The binder, a nanobody, covers a patch of strands and adjoining loops on a Legionella transmembrane protein, whose sequence here may be just one domain. Its CDR2 rests on aromatic and aliphatic side chains, while its CDR3 runs along exposed backbone and reaches a charged pair. Every structure and binding effect here is a computational prediction, with no experimental measurement behind it.

Target sequence: MMKKVRLKSALFATISLVLGGAEAAIHANSTGSATLTVVAASKSTKSTFTTCRNTMQNCLVTLTVMPPNEGYVIIQNTSDVDAINVRATLPVEFSDVNQTSICEVLKARESCSLAFAPGSNRTQPHPQATIPVKGDNTGTVFFDMRVIN

Starting nanobody: QVQLVESGGGSVQAGGSLRLSCAASGQTSSIHNMGWFRQAPGKEREGVAALLLGPGFPYYADSVKGRFTVSLDNAKNTVYLQMNSLKPEDTALYYCAASRLPNYVTLRPSAYDYWGQGTQVTVSA

Predicted complex (target, then binder):
């Protein structure tokens, strides 16, 4: 028998109706500015990451033109306010690269991944460029991307 | 469905080490996160460590950073929790959990869809 969903931890019960603490968190989702940090980038689809939080250089996502060619960047919300619609904006030179995930709601103090893959096998190599990341209620942070053979 | 079976719990003195294992079986292709949670008597279940499987990104609760390491053996569909420098405060029932949530890294129990039965860890002073 499937465990009852999450046992609803006592906390989930508060979401259902007491509306106190859970509602305070929900209310926080709708107000204020959130703060983002780029904390890591994948080196390959082999599930290795380079931590870049405390460096002078931006995190670098390297994609390849041929599969396997997904790359990831990890975004952390370092604030107590939920960040909304966190996404990268790829420069026009990268129009042949797809962003295959966004973070619709990145809860306070949590992290998410943004994923990128070249579109079909027509993607070309691209030299390293700086990529902005922003949510609706955040400032802008940056990582770098390149596409290689 | 996905089944999770933990093992490796036991008793140890403070300063000791244990390694927990969580073997996953069933429809594991839908799983994007695996994590470890713990619950001490009279306390709420809390997240300990999680691994976002696609990227391979680990995340740890502050209370265990530097002491615990989560890792994956893809060939065996098994996630491990290496626990070093154990303290009496680490005494708890440890659960393995898995989530279908594809791109978030979280230690919130409500984000996890499948749960193991738990394995006891007891750390004596």
């Amino acid at each position: 028998m499937m465990k009852k969903v999450r046992l609803k931890s006592a906390l989930f019960a508060t979401i259902s109706l007491v509306l106190g603490g859970a509602e305070a968190a929900i209310h926080a989702n709708s107000t204020g500015s959130a703060t983002l940090t780029v904390v890591a980038a994948s080196k390959s689809t082999k599930s290795t990451f380079t931590t870049c939080r405390n460096t002078m250089q931006n995190c670098l996502v390297t994609l390849t033109v041929m599969p396997p060619n997904e790359g990831y960047v990890i975004i952390q919300n370092t604030s107590d306010v939920d960040a909304i619609n966190v996404r990268a904006t790829l420069p026009v030179e990268f129009s042949d690269v797809n962003q295959t995930s966004i973070c619709e709601v990145l809860k306070a103090r949590e992290s998410c991944s943004l994923a990128f893959a070249p579109g079909s096998n027509r993607t070309q190599p691209h030299p390293q460029a700086t990529i902005p990341v922003k949510g609706d209620n955040t400032g802008t942070v940056f990582f770098d991307m390149r596409v290689i053979n | 469905q996905v089944q999770l079976v933990e093992s490796g719990g036991g008793s140890v003195q403070a300063g000791g080490s244990l390694r927990l294992s969580c073997a996953a079986s069933g429809q594991t292709s839908s799983i994007h996160n695996m994590g470890w949670f713990r619950q001490a008597p009279g306390k709420e279940r809390e997240g300990v460590a999680a691994l976002l499987l696609g990227p391979g990104f680990p995340y740890y609760a502050d209370s265990v950073k530097g002491r615990f390491t989560v890792s994956l053996d893809n060939a065996k569909n098994t996630v491990y929790l290496q626990m070093n420098s154990l303290k009496p405060e680490d005494t708890a029932l440890y659960y393995c959990a898995a989530s279908r949530l594809p791109n978030y890294v979280t230690l919130r129990p409500s984000a996890y869809d499948y749960w193991g039965q738990g394995t006891q860890v007891t750390v004596s002073a």

Numbering is sequential along each chain and follows no antibody scheme. Each round makes one substitution in the parent sequence, the best design up to that point.

Round 1 changes leucine 52 to asparagine in CDR2, where the leucine only grazes target Ser113. The predicted effect is to weaken binding. Asn52 makes no lasting contact, and binder Val105 stops packing against target Ser111. The leucine may help support the neighbouring loop.

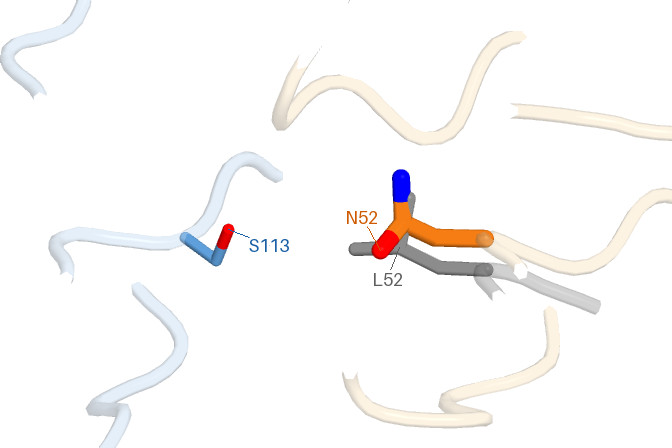
Leucine 52 to asparagine near target Ser113, with the old side chain gray, the new one orange and target residues blue. Each close-up shows one of several predicted models, with close polar atoms joined by dashes; only those that persist from model to model count as bonds in the text.

Round 2 changes threonine 106 to histidine in CDR3. The threonine hydrogen-bonds to target Glu110. Predicted affinity is lower than for the parent sequence. His106 keeps the bond and adds packing against the glutamate, so the contacts do not explain the loss.

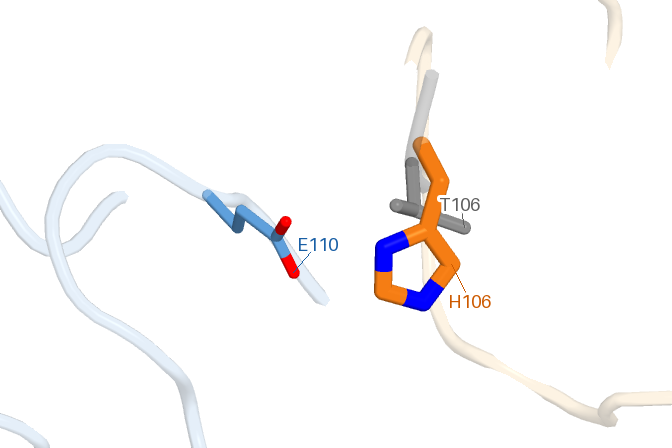
Threonine 106 to histidine beside target Glu110.

Round 3 changes valine 105 to tyrosine in CDR3. The valine packs against target Ser111, and their backbones share a hydrogen bond. The variant is modelled as a far weaker binder, with no reliable placement on the target. A large ring probably cannot fit where the two backbones run so close.

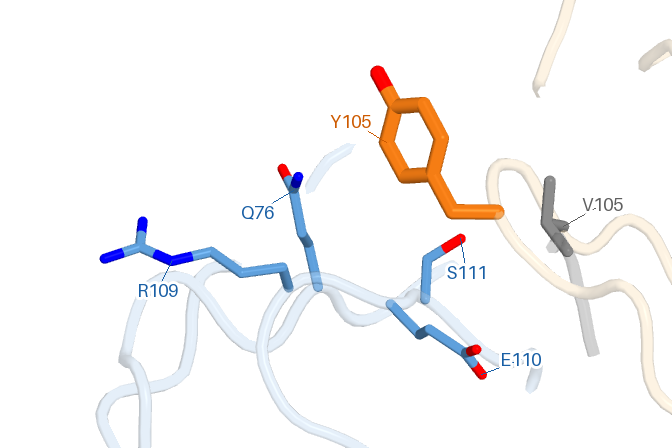
Valine 105 to tyrosine, with target Gln76, Arg109, Glu110 and Ser111.

Round 4 changes phenylalanine 57 to threonine in CDR2. The ring lies against target Ala40, Phe49 and Ile74. The binder's predicted hold becomes far weaker, and its position is uncertain. Threonine is probably too small and polar to cover this hydrophobic patch.

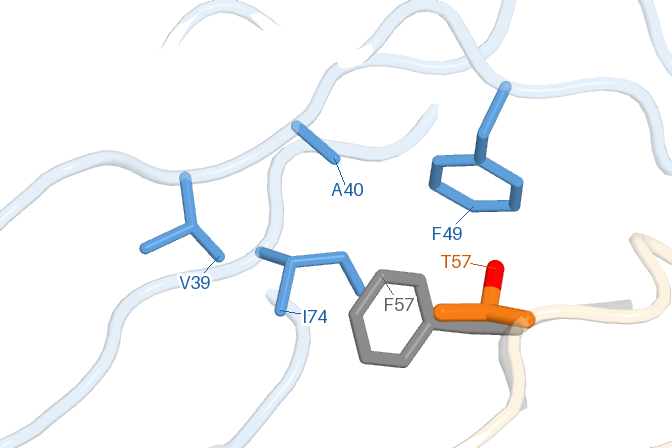
Phenylalanine 57 to threonine, overlaid on the parent's pose, with target Val39, Ala40, Phe49 and Ile74.

Round 5 changes phenylalanine 57 to isoleucine, against the same three target residues. This is predicted to weaken binding. Ile57 still touches Phe49 and Ile74 but not Ala40. Hydrophobicity alone seems insufficient, perhaps because a branched chain lacks the ring's flat face.

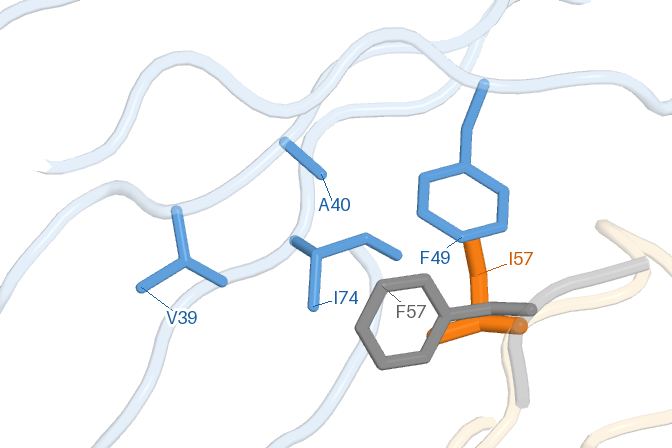
Phenylalanine 57 to isoleucine, with target Val39, Ala40, Phe49 and Ile74.

Round 6 changes proline 55 to aspartate in CDR2. The proline sits against target Phe49 and Tyr72. Computed affinity falls far below that of the parent sequence, and no dependable binding arrangement emerges. Burying a charge against two aromatic rings is likely costly, and the loop may also miss proline's rigidity.

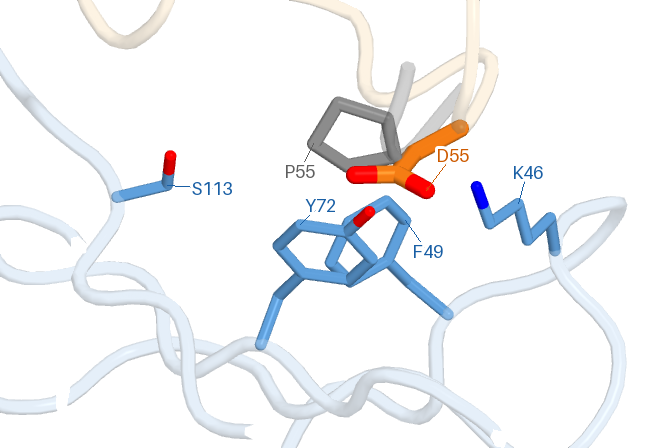
Proline 55 to aspartate, with target Lys46, Phe49, Tyr72 and Ser113.

Round 7 changes phenylalanine 57 to tryptophan, replacing the ring that meets target Ala40, Phe49 and Ile74. The variant is predicted to bind about as well as its parent. Trp57 keeps all three contacts and adds target Val39. Another aromatic residue apparently serves, though the extra reach brings no clear gain.

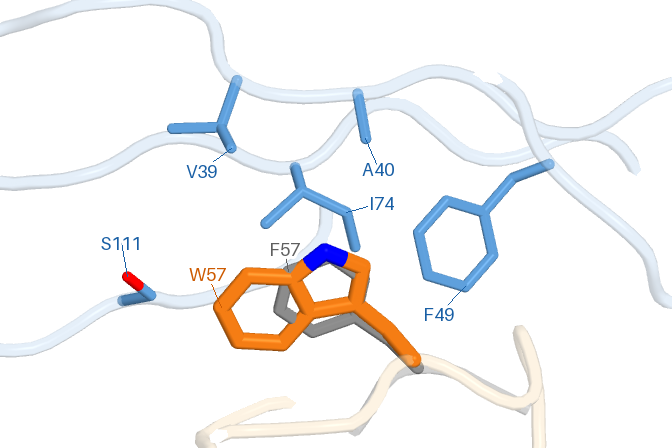
Phenylalanine 57 to tryptophan, with target Val39, Ala40, Phe49, Ile74 and Ser111.

Round 8 changes serine 110 to arginine, at a CDR3 position with no persistent target contact. The modelled hold is essentially unchanged. Arg110 finds no stable partner on the target either, which may be why its bulk and charge are tolerated.

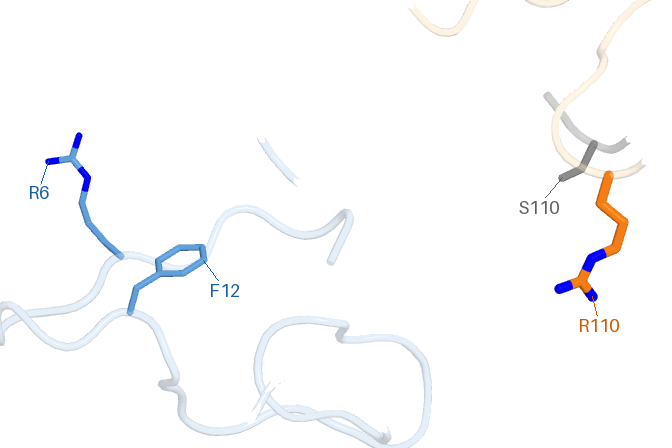
Serine 110 to arginine, with target Arg6 and Phe12.

Round 9 changes phenylalanine 57 to methionine, again over target Ala40, Phe49 and Ile74. The predicted effect is to weaken binding greatly. Met57 retains only Phe49 and Ile74, and binder Val105 loses its packing on target Ser111. A flexible chain may brace the interface less well than a rigid ring.

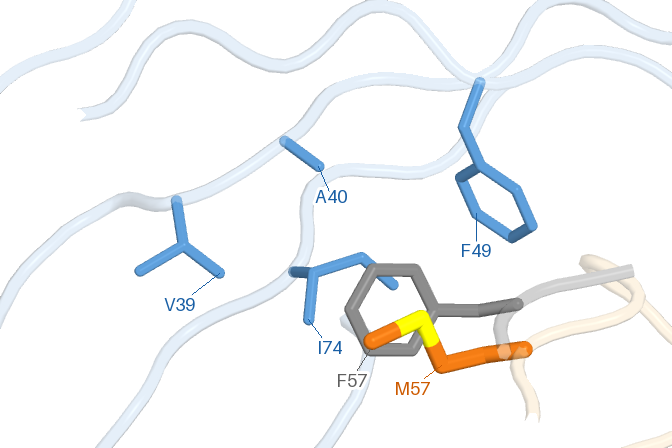
Phenylalanine 57 to methionine, with target Val39, Ala40, Phe49 and Ile74.

Round 10 changes asparagine 103 to alanine in CDR3. The asparagine side chain hydrogen-bonds to the backbone of target Ile102 and Ser113, and its own backbone also pairs with Ser113. Predicted affinity is similar to the parent's. Ala103 keeps only the backbone pairing, and binder Tyr104 loses contact with target Leu106. The side-chain bonds seem to add little, perhaps because water can replace them.

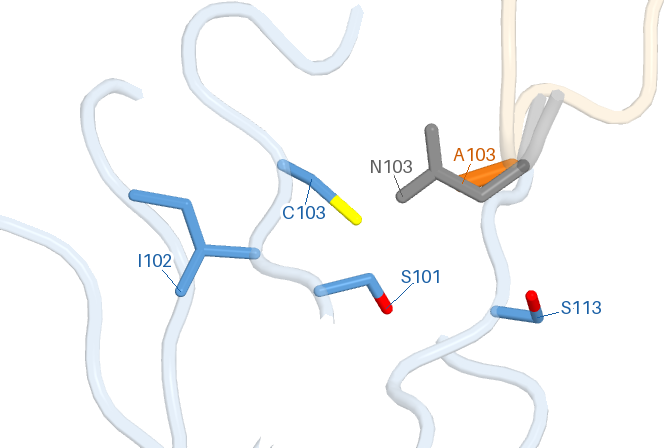
Asparagine 103 to alanine, with target Ser101, Ile102, Cys103 and Ser113.

Round 11 changes serine 110 to aspartate, where the serine has no regular contact with the target. The variant is computed to be the stronger binder and becomes the parent sequence. Asp110 makes no lasting contact either, so the interface offers no direct explanation. An effect on loop shape or long-range attraction is possible, although the opposite charge carried no clear penalty.

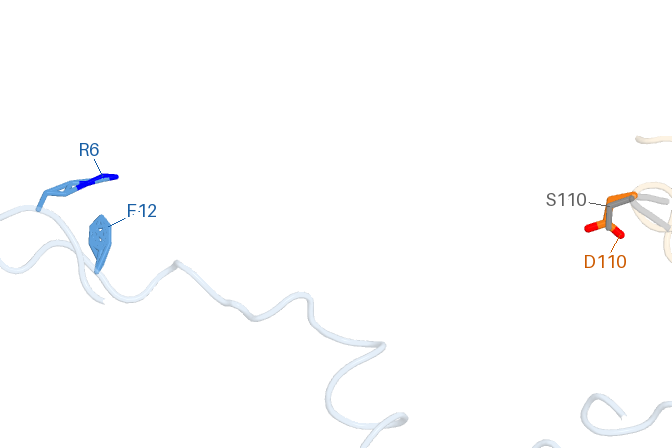
Serine 110 to aspartate, with target Arg6 and Phe12.

Round 12 changes phenylalanine 57 to tyrosine, on the patch formed by target Ala40, Phe49 and Ile74. The predicted hold is stronger, and Tyr57 joins Asp110 in the parent sequence. The tyrosine packs against Phe49 and Ile74 but not Ala40, and binder Asn103 loses some packing on target Ser113. Keeping a six-membered ring probably preserves the fit, but these contacts do not account for the gain.

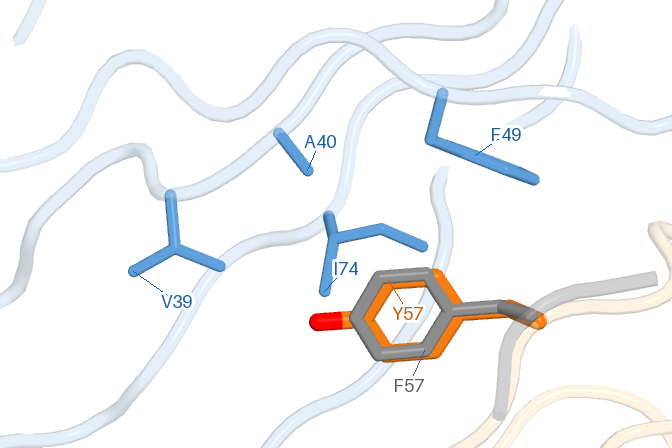
Phenylalanine 57 to tyrosine, with target Val39, Ala40, Phe49 and Ile74.

Round 13 changes tyrosine 57 to tryptophan, replacing the ring that rests on target Phe49 and Ile74. This is predicted to weaken binding. Trp57 touches both, plus target Val39 and Ala40, so a wider footprint is not necessarily a better one. The result agrees with earlier rounds, in which tryptophan only matched phenylalanine and tyrosine surpassed it.

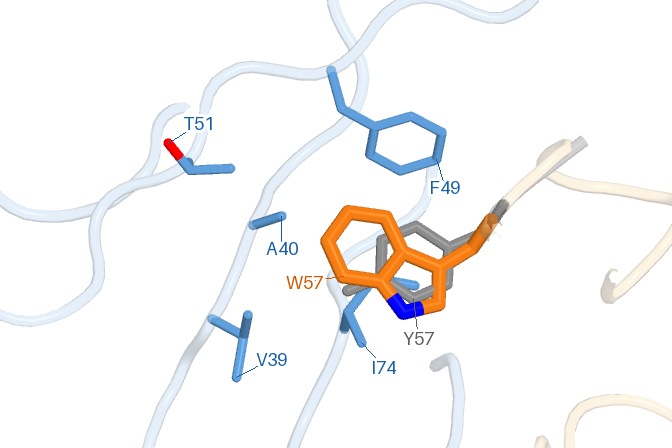
Tyrosine 57 to tryptophan, with target Val39, Ala40, Phe49, Thr51 and Ile74.

Round 14 changes valine 105 to isoleucine. In the current parent, the valine's only steady contact is its backbone hydrogen bond with target Ser111. Predicted affinity is higher, and the substitution is carried forward. Ile105 keeps that bond and packs against target Ile74, Ser111 and Cys112. One extra carbon seems to fill a space too tight for tyrosine, while preserving the branched shape that suits an extended backbone.

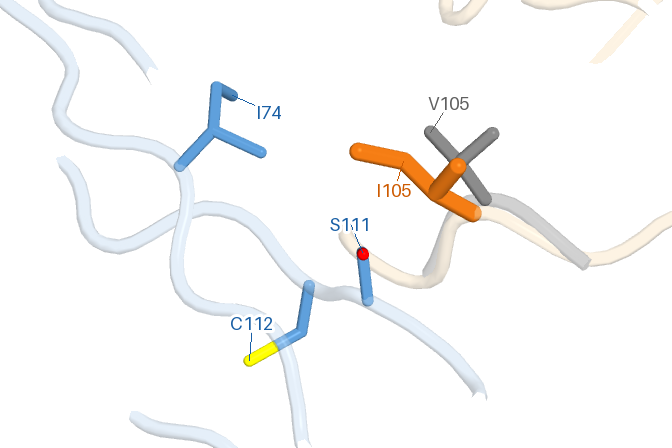
Valine 105 to isoleucine, with target Ile74, Ser111 and Cys112.

Round 15 changes asparagine 103 to glutamine. The asparagine bonds to the backbone of target Ile102 and Ser113, and also packs against Ser113. The variant is modelled as neither stronger nor weaker, so the parent sequence stands. Gln103 loses the side-chain bond to Ser113 but keeps the packing, the Ile102 bond and the backbone pairing. As with alanine, the backbone appears to matter more than the side chain.

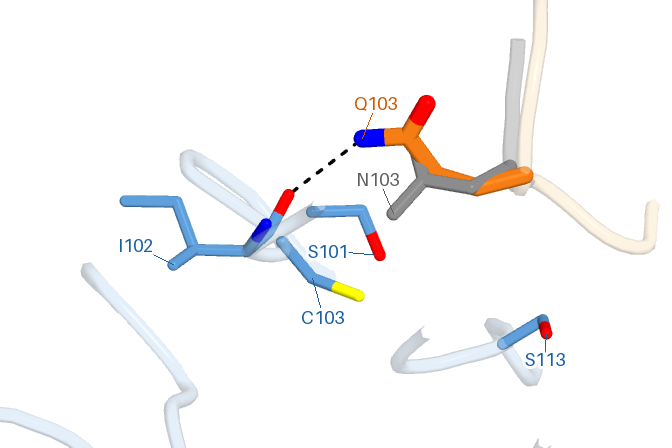
Asparagine 103 to glutamine, with target Ser101, Ile102, Cys103 and Ser113.

The best design combines serine 110 to aspartate, phenylalanine 57 to tyrosine and valine 105 to isoleucine. It is predicted to bind far better than the starting nanobody, with a confidently modelled interface in which Tyr57 also reaches target Ala40.

Best design: QVQLVESGGGSVQAGGSLRLSCAASGQTSSIHNMGWFRQAPGKEREGVAALLLGPGYPYYADSVKGRFTVSLDNAKNTVYLQMNSLKPEDTALYYCAASRLPNYITLRPDAYDYWGQGTQVTVSA

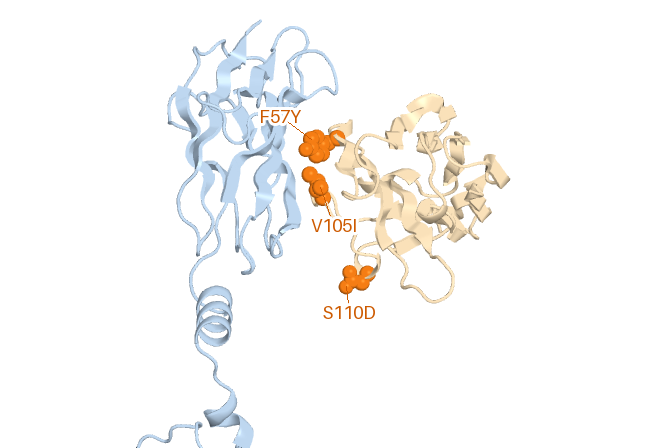
The whole final complex, with the target pale blue, the binder pale orange and side chains that differ from the start as orange spheres.

On this target, the predictions favor an aromatic ring at binder position 57, preferably tyrosine, over target Ala40, Phe49 and Ile74, with Pro55 beside it against target Phe49 and Tyr72. In CDR3 they favor backbone pairing with target Ser111 and Ser113, and a medium, branched hydrophobic residue at binder position 105, with isoleucine the best tried. Binder position 103 accepts asparagine, alanine or glutamine. Leu52 and Thr106 are preferred to the alternatives tried, and Asp110 helps without a steady contact.

Binder Tyr104 packs against target Cys103, Val105 and Cys112 and bonds to the backbone of target Glu104 and Val105. Binder Arg108 lies against target Lys107 and forms a salt bridge with target Glu110. Both help carry the modelled interface, though neither is varied here.

The predictions disfavor a non-aromatic residue at binder position 57, aspartate at 55 and a bulky ring at 105, and they give no reason to prefer a side chain merely because it touches more of the target.